The binder covered a patch of the molybdopterin synthase sulfur carrier subunit from a Planctomycetota bacterium where hydrophobic strand residues meet an acidic loop, the edge of a helix and the C-terminal tail.

Target sequence: MTQDKTLKIRVLFFALAHELAGENSIEIEMAAAATAADAEEELKRRYDWLGTTLSSYRIAVDEEFAGGDTPLRDGSEVAIIPPVSGG

The starting design was a 116-residue nanobody: QVQLVESGGGLVQPRGSLRLSCAASGFISEILFISWYRQAPGKEREMVSTIFSKRRSTNYSDSVKGRFTISRDNAKNTVYLHMNSLKPEDTAVYYCNALSFSDGPWGQGTQVTVSS

Computed backbone of the complex, before any changes:
């Protein structure tokens, strides 16, 4: 088999992000050596509400809160986490 | 849907210890993490600690680091907050909250009172 030069990641949408995306998760391909910031940029291209309607959120990679420089791996799970709603 | 029940609150002396429990039921496999929050009278609710479901990675607010430990017992679907070196300023109602794909529910809270 060929080996891909890309990474396949799974993006998970929680709370308001889930409502806006209309789905639990998607799978996207990223360049090798992609970071969380690269994934965030790609998601902003796909979803016009990210960074606008949903202007405040955190990102977790593989169940750890992540900064933009966090490297991704093939099979990484990237979570979009809006702020907790008051209840 | 997820349901949460807090327990373990009580009255404790300064420098004492207490363990809070957050028992989860329902669609617990969809939970990304569970967090403890607290709210003292007249104050805003504040985050205390978070534990992720699968990797069990943890986060703590600066006010509790080194004193509180969050842990999870998967067999009982229960998250614990182990509170040590308690201070009067830790007095509050403690709530747990679960983040899932849909709404993140809150428990009813459990009162912790540290005598002054």
């Amino acid at each position: 088999m060929t080996q891909d030069k890309t990474l396949k990641i799974r993006v998970l949408f929680f709370a308001l992000a889930h409502e806006l995306a209309g789905e639990n998760s998607i799978e996207i391909e990223m360049a090798a050596a992609a970071t969380a910031a690269d994934a965030e940029e790609e998601l902003k291209r796909r979803y016009d509400w990210l960074g606008t309607t949903l202007s405040s959120y955190r990102i977790a990679v593989d169940e750890e809160f992540a900064g933009g420089d966090t490297p991704l791996r093939d099979g990484s799970e990237v979570a979009i986490i809006p702020p907790v709603s008051g209840g | 849907q997820v349901q949460l029940v807090e327990s373990g609150g009580g009255l404790v002396q300064p420098r004492g210890s207490l363990r809070l429990s957050c028992a989860a039921s329902g669609f617990i496999s969809e939970i990304l993490f569970i967090s403890w929050y607290r709210q003292a009278p007249g104050k805003e609710r504040e985050m205390v600690s978070t534990i992720f479901s699968k990797r069990r990675s943890t986060n703590y607010s600066d006010s509790v680091k080194g004193r509180f430990t969050i842990s999870r017992d998967n067999a009982k679907n229960t998250v614990y907050l182990h509170m040590n070196s308690l201070k009067p300023e830790d007095t509050a109602v403690y709530y747990c909250n679960a983040l899932s794909f849909s709404d993140g529910p809150w428990g009813q809270g459990t009162q912790v009172t540290v005598s002054s």

All structures and outcomes here were computed rather than measured, with each sequence change judged from a model's prediction of the interface. Residues are numbered sequentially along each chain, not by an antibody scheme, and belong to the binder unless marked as the target's. Each variant was built on the best design so far, called the reference, and compared with it.

## Variant 1: F33W, F52K, L99M

F33 in CDR1 rested on target F65 and I81, F52 in CDR2 on target A60 and E63 through F65, and L99 in CDR3 on target F14 and I81. Following these mutations, predicted binding was greatly reduced. The model could not place the binder reliably, so there were no new contacts to read. Putting a charged lysine in this hydrophobic cluster was one plausible cause.

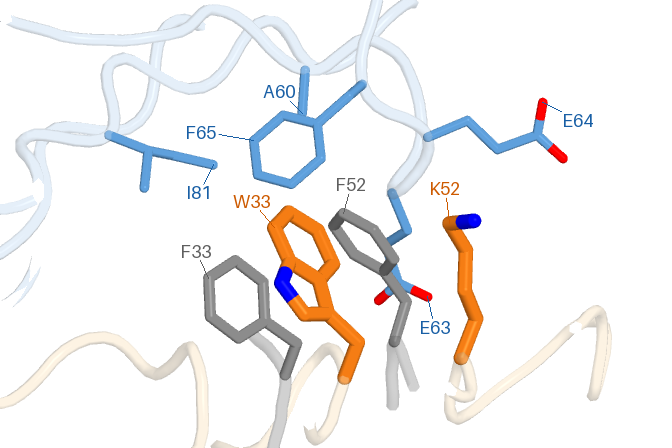
F52K and F33W, with old side chains in gray, new ones in orange, and target A60, E63, E64, F65 and I81 in blue. The close-ups each come from a single predicted structure, whose polar contacts are dashed; a bond that most other predictions lack is treated as absent in the text.

## Variant 2: F33I, F101E

F33 touched target F65 and I81, while F101 in CDR3 lay against target L12, F14, H18 and N24. For this pair, the model expected binding to fall sharply. No dependable pose emerged. Glutamate probably suited that largely nonpolar site poorly, though losing the ring at 33 may also have mattered.

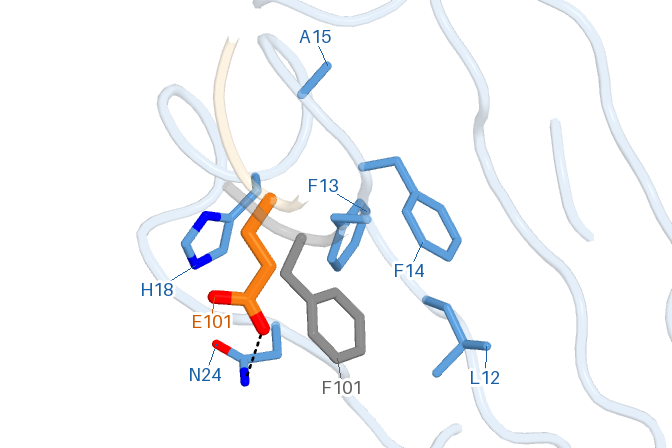
F101E beside target L12, F14, H18 and N24.

## Variant 3: L32F, R55Y

L32 in CDR1 contacted target F14, E63 and I81, and R55 in CDR2 hydrogen-bonded to the backbone of target D62. The prediction was weaker binding than the reference. F32 reached target L12 and A79 but left I81, and Y55 lacked the bond to target D62. F101 also lost target L12, suggesting that the larger ring crowded its neighbors.

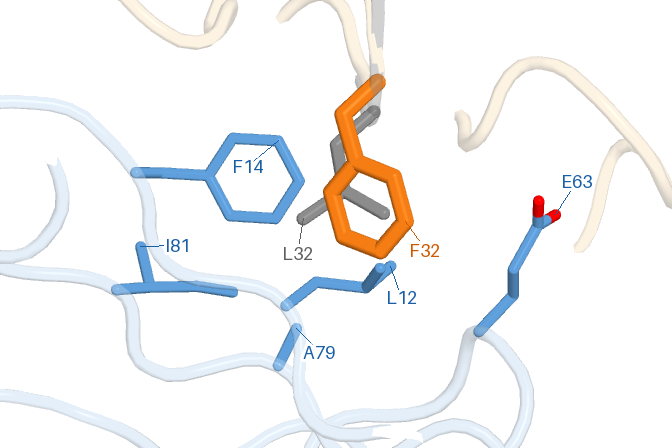
L32F among target L12, F14, E63, A79 and I81.

## Variant 4: F52I, S57D

Both CDR2 residues faced the acidic loop, F52 lying along it and S57 hydrogen-bonding to the backbone of target E63. After these mutations, modelled binding was much reduced, and the binder's position became uncertain. Isoleucine may have covered less of the loop, and aspartate may have been repelled by it.

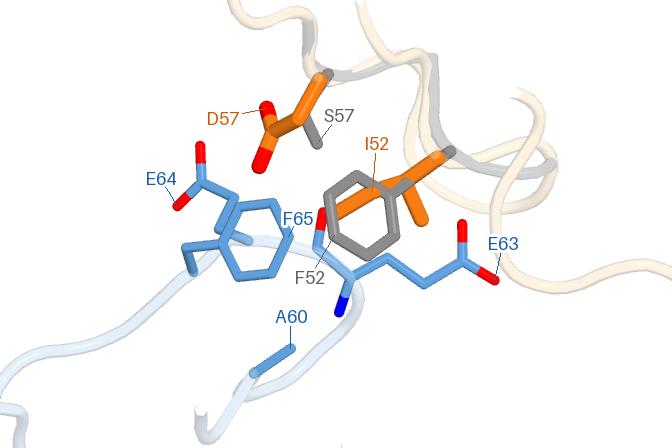
F52I and S57D, laid onto the earlier design's pose, with target A60, E63, E64 and F65.

## Variant 5: L32I, F52Y

L32 sat against target F14, E63 and I81, and F52 against target A60 and the acidic loop. The model expected binding to drop steeply and found no convincing arrangement. Both mutations were chemically modest, so the site may have had little room for a shifted branch or an added hydroxyl.

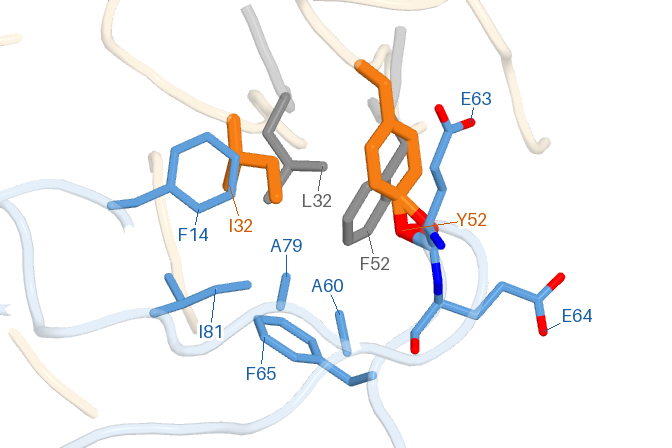
F52Y and L32I near target F14, A60, E63, F65 and I81.

## Variant 6: L99P, S102N

In CDR3, L99 covered target F14 and I81, while S102 only grazed target A15. Predicted binding was far weaker than for the reference, with no trustworthy pose. Proline restricts the backbone and lacks leucine's reach, so it may have distorted the loop as well as removing hydrophobic contact.

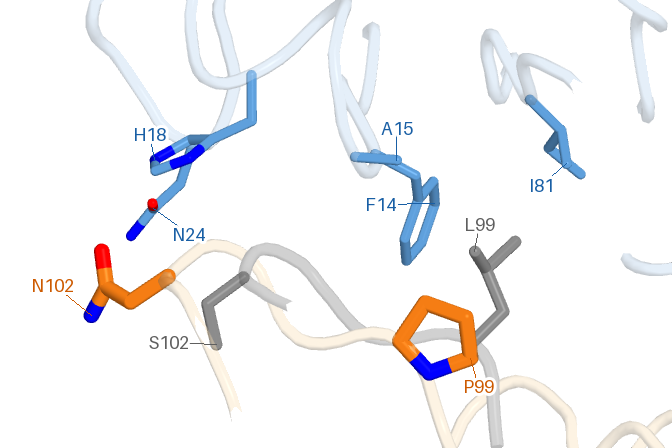
L99P and S102N with target F14, A15, H18 and I81.

## Variant 7: S53L, F101M, D103G

S53 in CDR2 brushed target E63, F101 occupied the site around target L12 and F14, and D103 lay near the like-charged target E19. Following these mutations, predicted binding was enhanced, and this variant became the reference.

M101 kept the same packing partners and the backbone bond to target A15, though not the one to target H18. L53 stayed peripheral, and G103 skimmed target A15. Relief of charge repulsion was a reasonable explanation, but D103G was not tested alone.

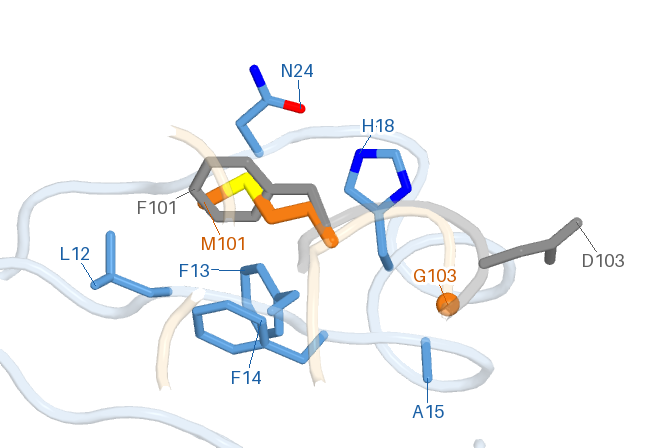
F101M and D103G beside target L12, F14, A15, H18 and N24.

## Variant 8: E30D, N59D

E30 in CDR1 scarcely reached target F14, and N59 in CDR2 leaned on target F65. The model expected binding to hold about level, so the reference stayed. D59 kept its contact and formed a salt bridge with target R58, while D30 had no steady partner. Meanwhile R55 lost a salt bridge to target E64, perhaps cancelling the gain.

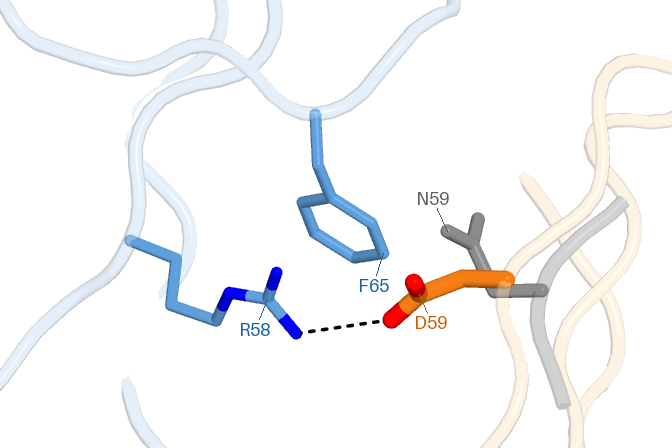
N59D with target R58 and F65.

## Variant 9: K54D, S100Y, M101R

K54 in CDR2 held target E63 through packing and a backbone hydrogen bond. S100 lightly touched target F14 and A15, and M101 filled the adjoining site. Relative to the reference, predicted binding weakened greatly, and the complex could not be modelled with confidence. Aspartate beside an acidic loop and arginine on a nonpolar patch were both likely liabilities.

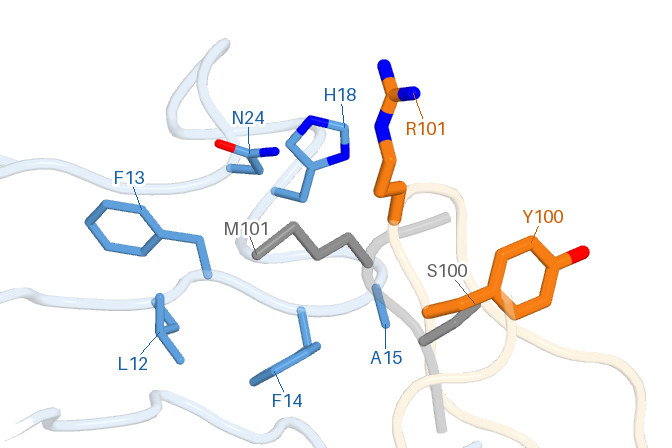
M101R and S100Y near target L12, F14, A15 and H18.

## Variant 10: R55K, S100T

R55 hydrogen-bonded to target D62 and E63 and formed a salt bridge with target E64, while S100 skirted target F14 and A15. With these mutations, computed binding was enhanced, and both were carried forward. K55 kept the hydrogen bonds but gave up the salt bridge, and T100 still made only glancing contact. The contacts did not explain the gain.

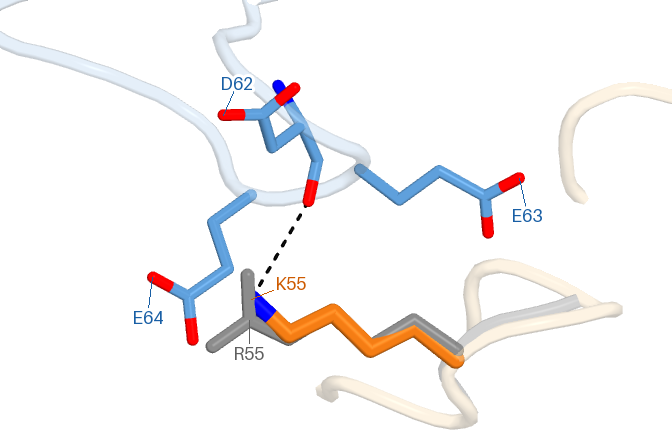
R55K against target D62, E63 and E64.

## Variant 11: F52Y, K54N, L99M

F52 and K54 both lay on target E63 in the acidic loop, and L99 on target F14 and I81. For this combination, the model expected binding to fall a long way and offered no reliable pose. F52Y and L99M had each appeared in an earlier steep loss, which cast suspicion on both without isolating either.

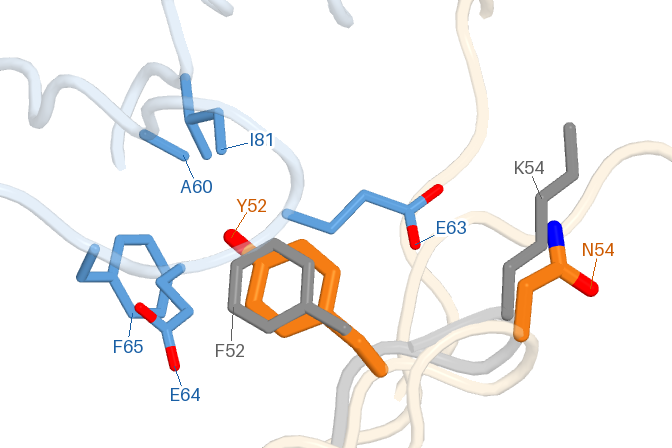
F52Y and K54N with target A60, E63, E64 and F65.

## Variant 12: I28V, G104S

Neither I28 in CDR1 nor G104 in CDR3 had a consistent contact with the target. Predicted binding improved over the reference, and this variant took its place. The new residues made no steady contact either, but T100 gained a backbone hydrogen bond to target A15 and M101 gained one to target H18, while T50 lost contact with target F65. The mutations may have acted indirectly by adjusting how CDR3 sat.

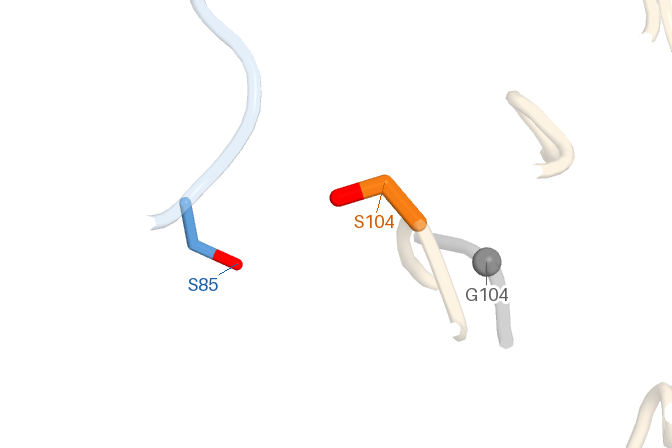
G104S shown with target S85.

## Variant 13: F33Y, S57E

F33 lay across target F65 and I81, and S57 bonded to the backbone of target E63. Following these mutations, predicted binding was reduced. Y33 kept the same partners, but E57 lost the hydrogen bond and pressed against the like-charged target E64. That made S57E the likelier cause.

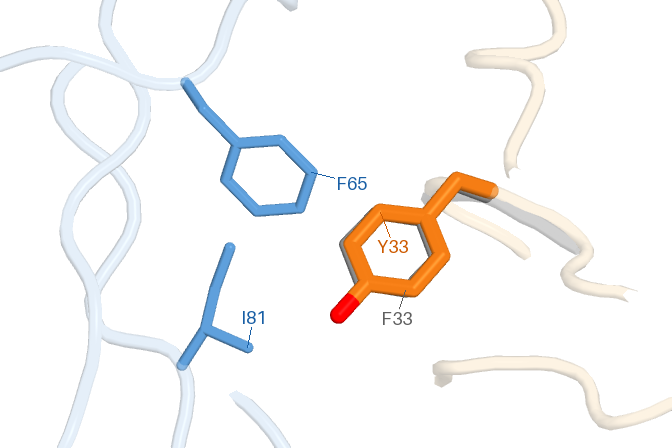
F33Y beside target F65 and I81.

## Variant 14: F52Y, L99V

F52 spanned target A60 and the acidic loop, and L99 bridged target F14 and I81. The model expected binding to decline severely and left the binder's placement unresolved. Tyrosine at 52 again accompanied a large loss, possibly because its hydroxyl was hard to bury, although the shorter valine could also have left a gap.

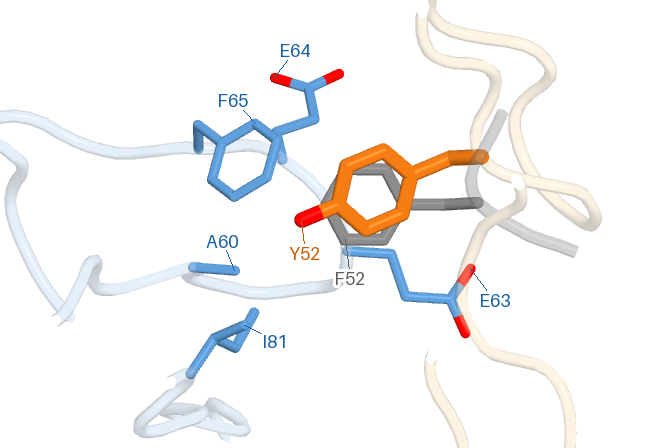
F52Y among target A60, E63, E64, F65 and I81.

## Variant 15: L32M, F33G, S57Y

Together, L32 and F33 covered target F14, E63, F65 and I81, while S57 bonded to the acidic loop's backbone. Predicted binding was much weaker than the reference, and no credible pose remained. Glycine removed an entire aromatic side chain, probably hollowing out the interface, and tyrosine may have been too large to replace serine.

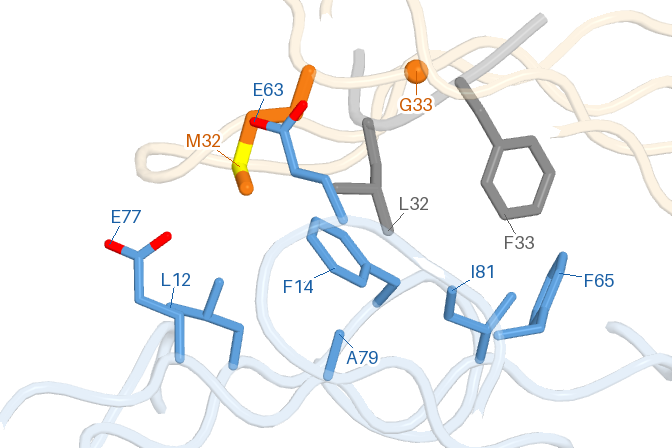
L32M and F33G near target F14, E63, F65 and I81.

## Variant 16: F33M, N59S, N97P

F33 and N59 shared target F65, with F33 also on target I81, and N97 in CDR3 just reached target V84. After these mutations, modelled binding was reduced. M33 kept its partners, S59 nearly lost target F65, and P97 settled against target V84. T50 and F52 gained contact with target F65 and I81, respectively. These additions apparently did not offset a looser fit or the backbone constraint of proline.

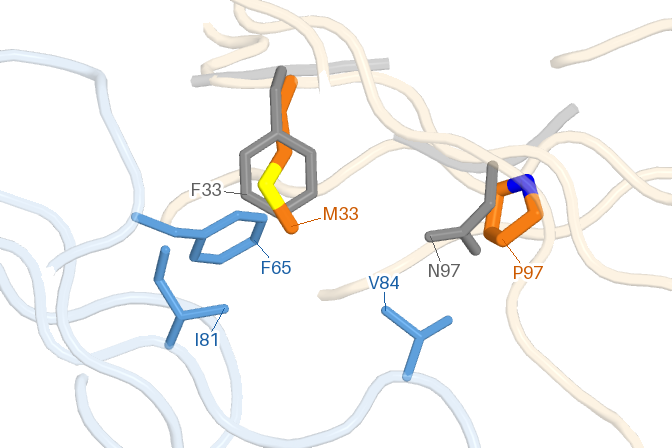
F33M and N97P with target F65, I81 and V84.

## The resulting design

The best design was variant 12, which carried I28V, S53L, R55K, S100T, F101M, D103G and G104S. It was predicted to bind far better than the start, with a confidently modelled interface.

Final sequence: QVQLVESGGGLVQPRGSLRLSCAASGFVSEILFISWYRQAPGKEREMVSTIFLKKRSTNYSDSVKGRFTISRDNAKNTVYLHMNSLKPEDTAVYYCNALTMSGSPWGQGTQVTVSS

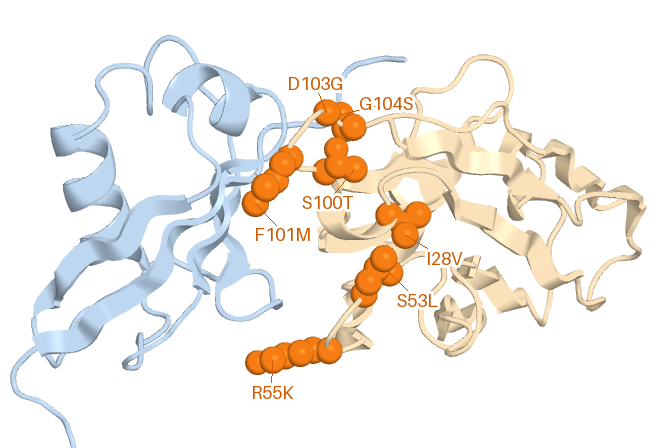
The whole final complex, with the target in pale blue, the binder in pale orange and side chains that differ from the start as orange spheres.

## What this target wants

The predictions favored a hydrophobic center of L32, F33, F52 and L99 over target F14, A60, F65 and I81, with framework Y37 and W106 on target V84 in the tail. Every variant that altered this center fared worse, and the loss was always large when 52 or 99 was involved. Those mutations never came alone, but the safest reading was to keep phenylalanine at 33 and 52 and leucine at 32 and 99.

Along the acidic loop, the favored design used hydrogen bonds involving backbone atoms, with lysines at 54 and 55 and a small serine at 57. In CDR3, it placed a hydrophobic methionine at 101 and made backbone bonds to target A15 and H18.

The predictions argued against charge at 101 and against acidic side chains at 54, 57 and probably 103, all near target glutamates. Aspartate was tolerated at 59, where target R58 could pair with it. The predicted gains came from changes around the hydrophobic center that left the center itself intact.